# Single-residue variants of an antibody Fv against UniProt B0R6T4

Target, the protein with UniProt accession B0R6T4: MARFGVDEAGKGPVLGSMFAAAVAGDPAAVPDGVADSKRLSADRRAELDDRVRASMRVGVAEVPVDRIDDPETDMNTLTVAAQADALGRVVADGMAGYVDAGDVNEQRFGRRVANRVAADVAVTAEHGADDEYDLVAAASIVAKVARDAHVDALAAAFDADIGSGYPSDSTTREFLAAYVREHGELPECARASWQTSRDALGAAEQSALDEF

Starting Fv: VH: EVQLVESGGGLVKPGGSLRLSCAASGTLFSNAWMSWVRQAPGKGLEWVGRIKSLYDRETTDYAAPVQGRFTISRDDSKNTLYLQMNSLKTEDTAVYYCTTEWNDEGYYFNFWGQGTLVTVSS VL: DVQMTQSPSSLSASVGDRVTITCRASQGISSALAWYQQRPGKAPNLLIYDASSLESGVPSRFSGSGSGTDFTLTISTLQPEDFATYYCQQANSFPLTFGQGTKVEIK

Predicted starting complex, target first:
């Protein structure tokens, strides 16, 4: 019986988009090894992503920086919408499955996702669902690979090493600092509303004042 | 199961200060918007203020009676919400609840702690 | 600020009774209204959000209705555990505000 799993990647980075992924199909068809997703190298994740896409239905939704920076919404609502969009691409009426809960209230998160999907589906949301259900683990891999590809495309577009895009990554912070110092503004891929972005702008202003 | 436990309440003189803590468990605290709601003895509920999640830049909002005197902060590494109360007045006497807040075409409070009593008296 | 007015301020009822509590907003709030239950000595507990949506784990004997300025909480068949104070809260705009409460007492 066909089921589904949903997860997202890229909620915390200062650079680039968040992605949600949904994987639908027979749970027995899920490739071996998806359960170890948190320990996988990028090459192994890409290999499993290829196998998941070959054997399962896959939906992906992107939440770009300008939506993340929009003050009229919030990250939990964006996560619900992204998961529902990804899920809606792969489900039909009567399907049931699991989503990784992105909010403190699992049951409410699940209801919000289900309510945004046009098909009549049974959604069960759980914290840590990617550790419990192979379809959710598969969705986690797909979302992470989509995020990795996005980061690679950004690095190519800026002709620079941008790191992982996370605030904790020194390469990412160095990229932001250098870009703001050279151009006087954030790169378009930076989430302007993040503290890391504000710090980069502030540091550049102080350095300019100290020089002149 | 989400649990919220407030602590730090007690007796303080007018003009004094007090810091409340709210320890969260069984939840994705870093994703949570958090609020403080208070209830004076024998009275109704009054919203005090809130702090948004890390992902929504931890911005804060306060009710007018406490603006400039109270400061809400959070430490996601400890799953803890704080309320720093300065320049306390007798009308600040209340049980203080921490609660989770969520937005879906409206702002609601779904998980509540059991509260901690603050008494401001000479 | 949006003022919320509840009626009645208290009522007495027996187990099995149908109980109705009303809440009026001083201006339109669409459907952005919540109902909370507070048992003596306990924290509030969310019953209803978005005027009529039942929170998970809340018994189906609770229901909410209304929109705009006038809202109603109904307990279809009062149970012993339902003797409590009930509060409405407007969820539409800041500051978030509560009604003064309705105490439901045993007759």
């Amino acid at each position: 019986m066909a089921r589904f799993g949903v997860d997202e990647a890229g909620k915390g980075p200062v650079l680039g988009s968040m992605f949600a992924a949904a994987v639908a199909g027979d749970p027995a068809a899920v490739p071996d090894g998806v359960a170890d997703s948190k320990r996988l190298s990028a090459d192994r994740r890409a290999e499993l992503d290829d196998r998941v896409r070959a054997s399962m239905r896959v939906g992906v939704a992107e939440v770009p920086v300008d939506r993340i920076d929009d003050p009229e919404t919030d990250m939990n609502t964006l996560t619900v919408a992204a998961q529902a969009d990804a899920l809606g691409r792969v489900v039909a009426d009567g399907m049931a499955g699991y989503v990784d809960a992105g909010d403190v209230n699992e049951q409410r998160f699940g209801r919000r996702v289900a309510n945004r999907v046009a098909a009549d589906v049974a959604v069960t949301a759980e914290h840590g669902a990617d550790d419990e259900y192979d379809l959710v683990a598969a969705a986690s891999i797909v979302a992470k690979v989509a995020r990795d590809a996005h980061v690679d495309a950004l690095a190519a577009a800026f002709d620079a090493d941008i790191g992982s895009g996370y605030p904790s990554d020194s390469t990412t912070r160095e990229f932001l600092a250098a870009y703001v110092r050279e151009h006087g503004e954030l790169p378009e891929c930076a989430r302007a509303s993040w503290q890391t972005s504000r710090d980069a702008l502030g540091a550049a202003e102080q350095s300019a004042l100290d020089e002149f | 199961e989400v649990q919220l436990v407030e602590s730090g309440g007690g007796l303080v003189k007018p003009g004094g200060s007090l810091r409340l803590s709210c320890a969260a468990s069984g939840t994705l605290f870093s994703n949570a918007w958090m609020s403080w709601v208070r209830q004076a003895p024998g009275k109704g509920l009054e919203w005090v203020g809130r702090i948004k999640s890390l992902y929504d830049r931890e911005t804060t909002d306060y009710a007018a009676p406490v603006q400039g005197r109270f400061t809400i902060s959070r430490d996601d590494s400890k799953n803890t919400l704080y309320l720093q109360m300065n320049s306390l007045k007798t009308e600040d006497t209340a049980v203080y609840y921490c609660t989770t807040e969520w937005n879906d075409e409206g702002y609601y409070f779904n998980f509540w702690g059991q509260g901690t009593l603050v008494t401001v008296s000479s | 600020d949006v003022q919320m007015t509840q009626s009645p301020s208290s009522l007495s009822a027996s187990v099995g009774d149908r109980v109705t509590i009303t809440c009026r907003a001083s201006q339109g709030i669409s459907s952005a209204l919540a109902w909370y239950q507070q048992r003596p000595g306990k924290a509030p507990n969310l019953l209803i959000y978005d005027a009529s949506s039942l929170e998970s784990g809340v018994p189906s004997r609770f229901s909410g209705s209304g929109s705009g300025t006038d809202f109603t909480l109904t307990i279809s068949t009062l149970q012993p555990e339902d003797f409590a104070t009930y509060y409405c809260q407007q969820a539409n705009s800041f500051p978030l505000t509560f009604g003064q409460g309705t105490k439901v007492e045993i007759k």

The site centres on a target loop carrying Gly102, Asp103, Val104 and Asn105, followed by a helix bearing Arg108, Arg111 and Arg112. It extends to target Lys11, Gly12, Asp74 to Asn76, His127 and Ser193. Binder residues are marked heavy or light and numbered sequentially along each chain. Every structure and binding outcome described here is computed, not measured.

Round 1. Heavy p.Arg57Trp, in CDR-H2, is predicted to be strongly deleterious. The arginine lies against target Ser193 and hydrogen-bonds to it, whereas the tryptophan variant cannot be placed reliably. A rigid indole may be a poor substitute for a flexible polar group beside this serine.

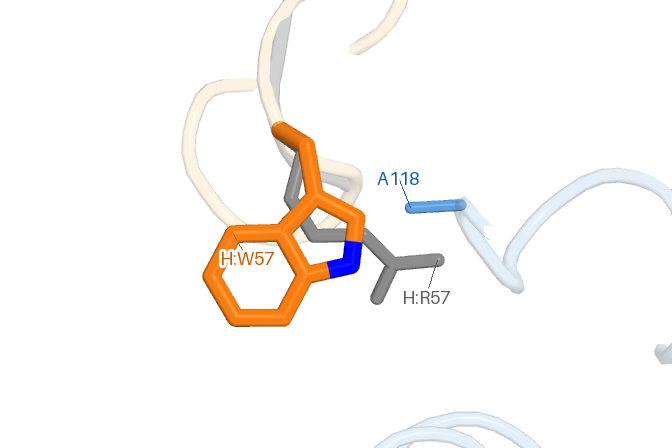
Heavy p.Arg57Trp with the old binder laid onto the new pose, showing the old side chain in gray, the new one in orange and target Ala118 in blue. The close-ups each come from a single predicted structure, whose polar contacts are dashed; only those that persist from model to model count as bonds in the text.

Round 2. In CDR-H3, heavy p.Phe111Gln is predicted to be deleterious. Phenylalanine covers target Val104 and Asn105; glutamine only grazes Asn105, and light Glu55 loses its hydrogen bond to that residue. New hydrogen bonds form elsewhere but apparently cannot make up for the lost nonpolar contact with the valine.

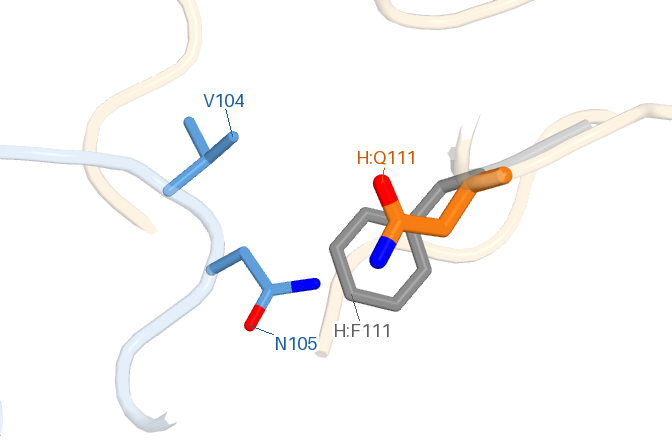
Heavy p.Phe111Gln beside target Val104 and Asn105.

Round 3. The prediction for heavy p.Leu28His, in CDR-H1, is neutral. Leucine touches target Gly102, Asp103 and His127, of which histidine keeps only His127. Heavy Thr27 and Asn31 gain hydrogen bonds, while Asn31 loses another and light Glu55 loses polar contacts, so the changes may cancel. The starting Fv remains the running best.

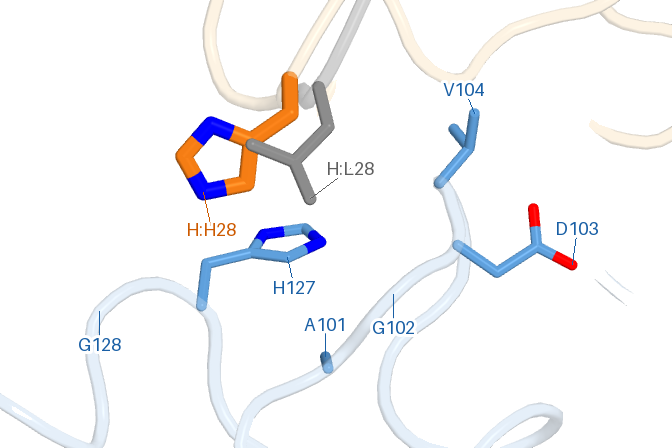
Heavy p.Leu28His with target Ala101 to Val104, His127 and Gly128.

Round 4. Heavy p.Asn31His, also in CDR-H1, is predicted to be strongly deleterious. Asparagine links two target segments, bonding through its side chain to the Gly102 backbone and through its backbone to Asn76. The variant's pose is uncertain, but an imidazole is plausibly too bulky this close to the target's main chain.

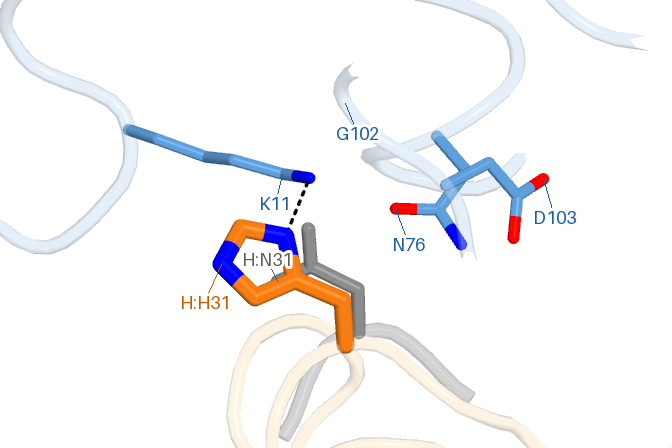
Heavy p.Asn31His with target Lys11, Asn76, Gly102 and Asp103.

Round 5. A strongly deleterious effect is predicted for heavy p.Tyr55His in CDR-H2. Tyrosine rests on target Lys11, Gly12 and Met75, and no dependable pose emerges with histidine. The smaller, more polar ring probably covers this surface less well.

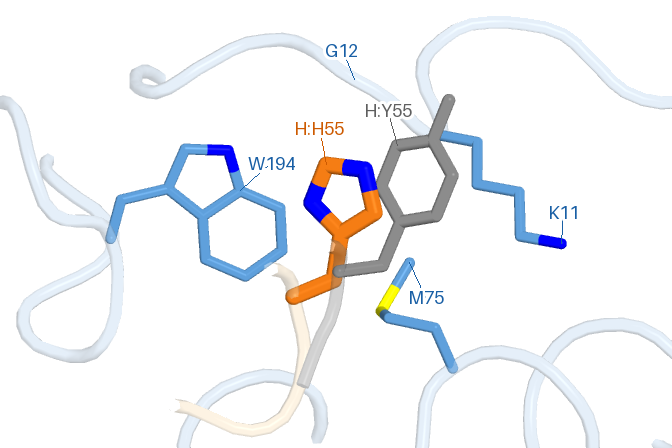
Heavy p.Tyr55His with target Lys11, Gly12, Met75 and Trp194.

Round 6. Heavy p.Leu28Phe is predicted to be beneficial and enters the running best. The side chain leaves target Gly102, Asp103 and His127 for Val104. Heavy Asn31 exchanges its hydrogen bond to target Gly102 for one to Lys11, and heavy Asn110 bonds to target Asn105, although light Glu55 loses its salt bridge to target Arg111. Since histidine brings no gain here, a larger nonpolar ring against the valine is the likely advantage.

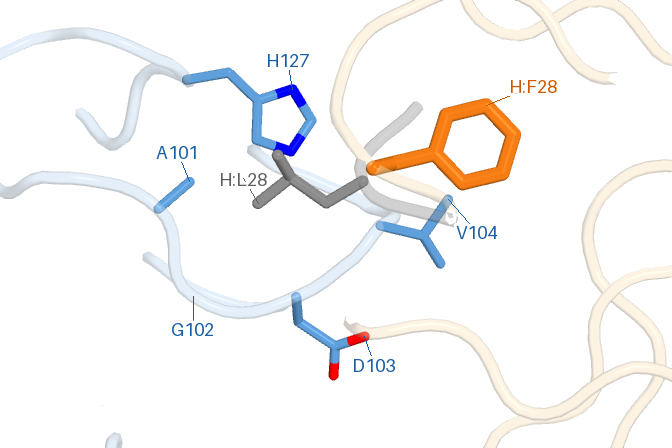
Heavy p.Leu28Phe with target Ala101 to Val104 and His127.

Round 7. At the base of CDR-H3, heavy p.Thr100Ile is predicted to be strongly deleterious. Threonine sits against target Val104, whereas the isoleucine complex is too uncertain to interpret. Although isoleucine is more hydrophobic, there may be no room for it, or the threonine hydroxyl may help shape the loop.

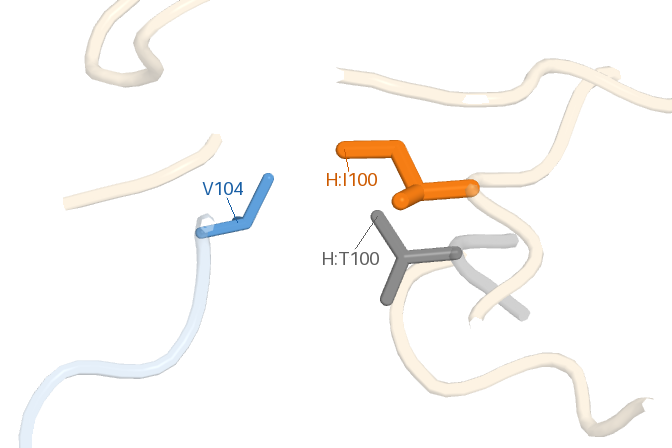
Heavy p.Thr100Ile and target Val104.

Round 8. Heavy p.Asn110Asp, in CDR-H3, is predicted to be beneficial and is carried forward. Aspartate keeps the hydrogen bond to target Asn105 and adds a salt bridge to target Arg108, which no longer pairs with heavy Asp104. Adding negative charge with almost no change of shape appears to suit the arginine-rich helix.

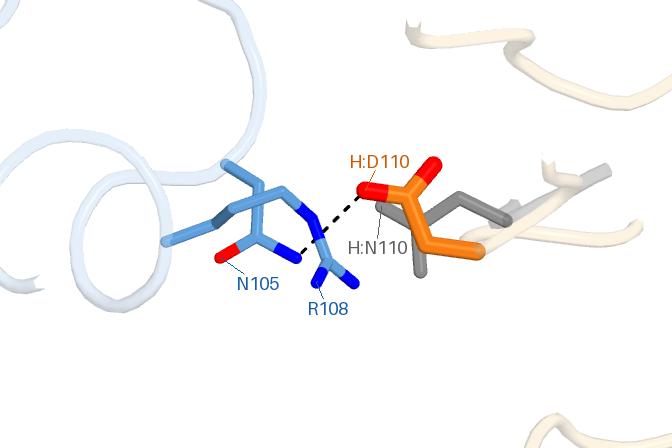
Heavy p.Asn110Asp with target Asn105 and Arg108.

Round 9. For heavy p.Thr27Met in CDR-H1, the predicted effect is deleterious. Threonine has no consistent target contact. Methionine reaches target Val104, but heavy Val2 in the framework loses its contact with that residue, suggesting that the new side chain displaces a better-placed neighbour.

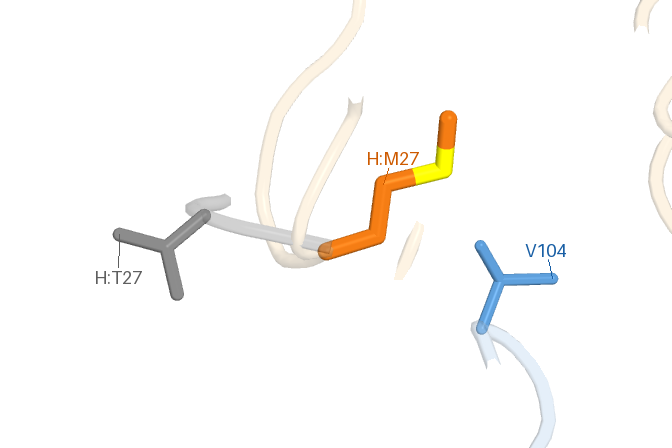
Heavy p.Thr27Met and target Val104, with the old binder laid onto the new pose.

Round 10. Heavy p.Tyr55Phe is predicted to be deleterious. Both rings lie on target Lys11, Gly12 and Met75, so the contacts do not explain the difference. Taken with round 5, the result suggests that both the six-membered ring and its hydroxyl matter.

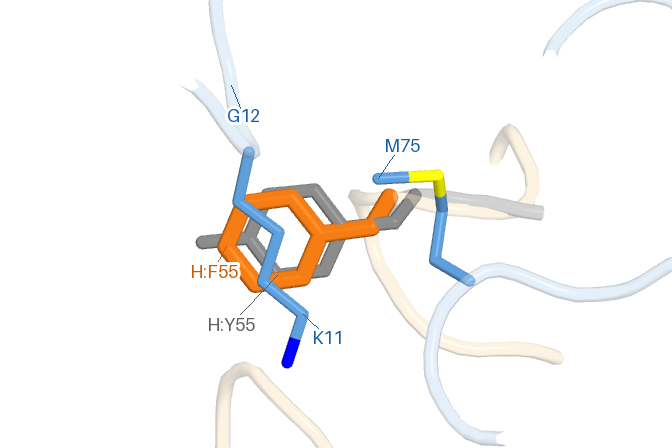
Heavy p.Tyr55Phe with target Lys11, Gly12 and Met75.

Round 11. A deleterious effect is predicted for heavy p.Phe111His. Histidine hydrogen-bonds to target Asn105 but gives up the phenylalanine's packing against Val104 and Asn105. As with glutamine, a polar group seems a poor exchange for hydrophobic cover over the valine.

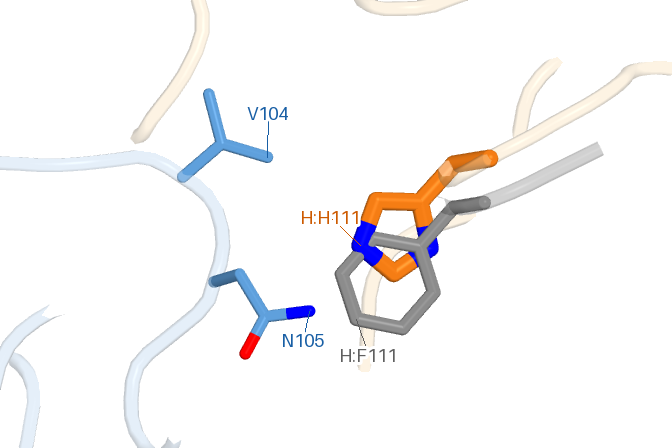
Heavy p.Phe111His beside target Val104 and Asn105.

Round 12. Heavy p.Thr27Lys is predicted to be slightly beneficial and joins the running best. Where threonine has no lasting partner, lysine lies against target His127, and other contacts are unchanged. Unlike methionine, it seems to extend the interface without competing for target Val104.

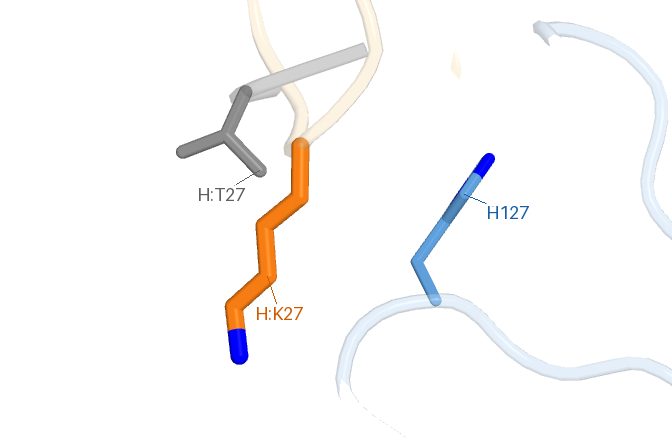
Heavy p.Thr27Lys and target His127.

Round 13. In CDR-H1, heavy p.Ala32Leu is predicted to be strongly deleterious. Alanine only brushes target Val104, and leucine makes fuller contact. However, heavy Val2 comes away from that valine, and heavy Asn31 loses its bond to target Lys11 and its packing against Gly102. Despite some new contacts, including a bond from that asparagine to the Gly102 backbone, the added bulk appears to disturb a close fit.

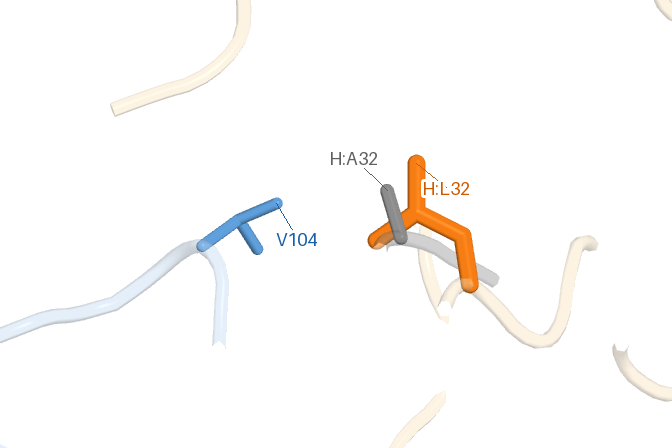
Heavy p.Ala32Leu and target Val104.

Round 14. Heavy p.Trp102Gln, in CDR-H3, is predicted to be slightly beneficial and is retained. Glutamine preserves the tryptophan's contact with target Arg108 and adds a hydrogen bond to target Asp103, while light Tyr49 also settles against the arginine. A slimmer polar side chain may better suit these charged surroundings.

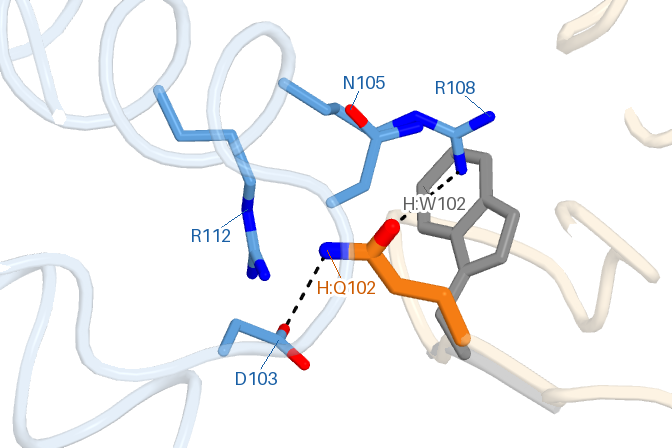
Heavy p.Trp102Gln with target Asp103, Asn105, Arg108 and Arg112.

The best design overall combines heavy p.Thr27Lys, p.Leu28Phe, p.Trp102Gln and p.Asn110Asp. It is predicted to be far better than the starting Fv, and its interface is modelled with confidence.

Final Fv: VH: EVQLVESGGGLVKPGGSLRLSCAASGKFFSNAWMSWVRQAPGKGLEWVGRIKSLYDRETTDYAAPVQGRFTISRDDSKNTLYLQMNSLKTEDTAVYYCTTEQNDEGYYFDFWGQGTLVTVSS VL: DVQMTQSPSSLSASVGDRVTITCRASQGISSALAWYQQRPGKAPNLLIYDASSLESGVPSRFSGSGSGTDFTLTISTLQPEDFATYYCQQANSFPLTFGQGTKVEIK

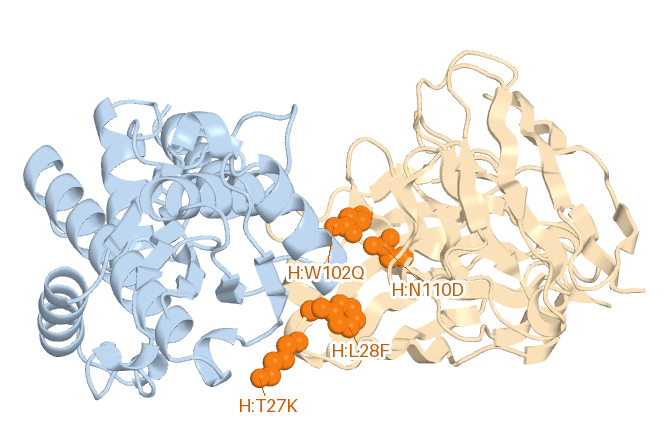
The final complex, with the target in pale blue, the binder in pale orange and the side chains that differ from the start as orange spheres.

The predictions favor a binder that surrounds target Val104 closely without crowding it. Phenylalanine suits heavy positions 28 and 111, alongside the smaller heavy Val2, Ala32 and Thr100. Polar replacements at heavy 111, larger aliphatic residues at heavy 32 or 100, and methionine at heavy 27 are disfavored, whereas lysine at heavy 27 offers a small gain beside target His127.

Along the target's basic helix, the models favor acidic and polar partners: heavy Asp110 and light Glu55 for Arg108, heavy Asp104 for Arg112, and light Tyr49 for Arg111. Glutamine is slightly preferred to tryptophan at heavy 102. Across the rest of the site, they favor keeping the compact amide of heavy Asn31, the complete phenol of heavy Tyr55 and the long hydrogen-bond donor of heavy Arg57, since every replacement tried at these positions is predicted to be deleterious.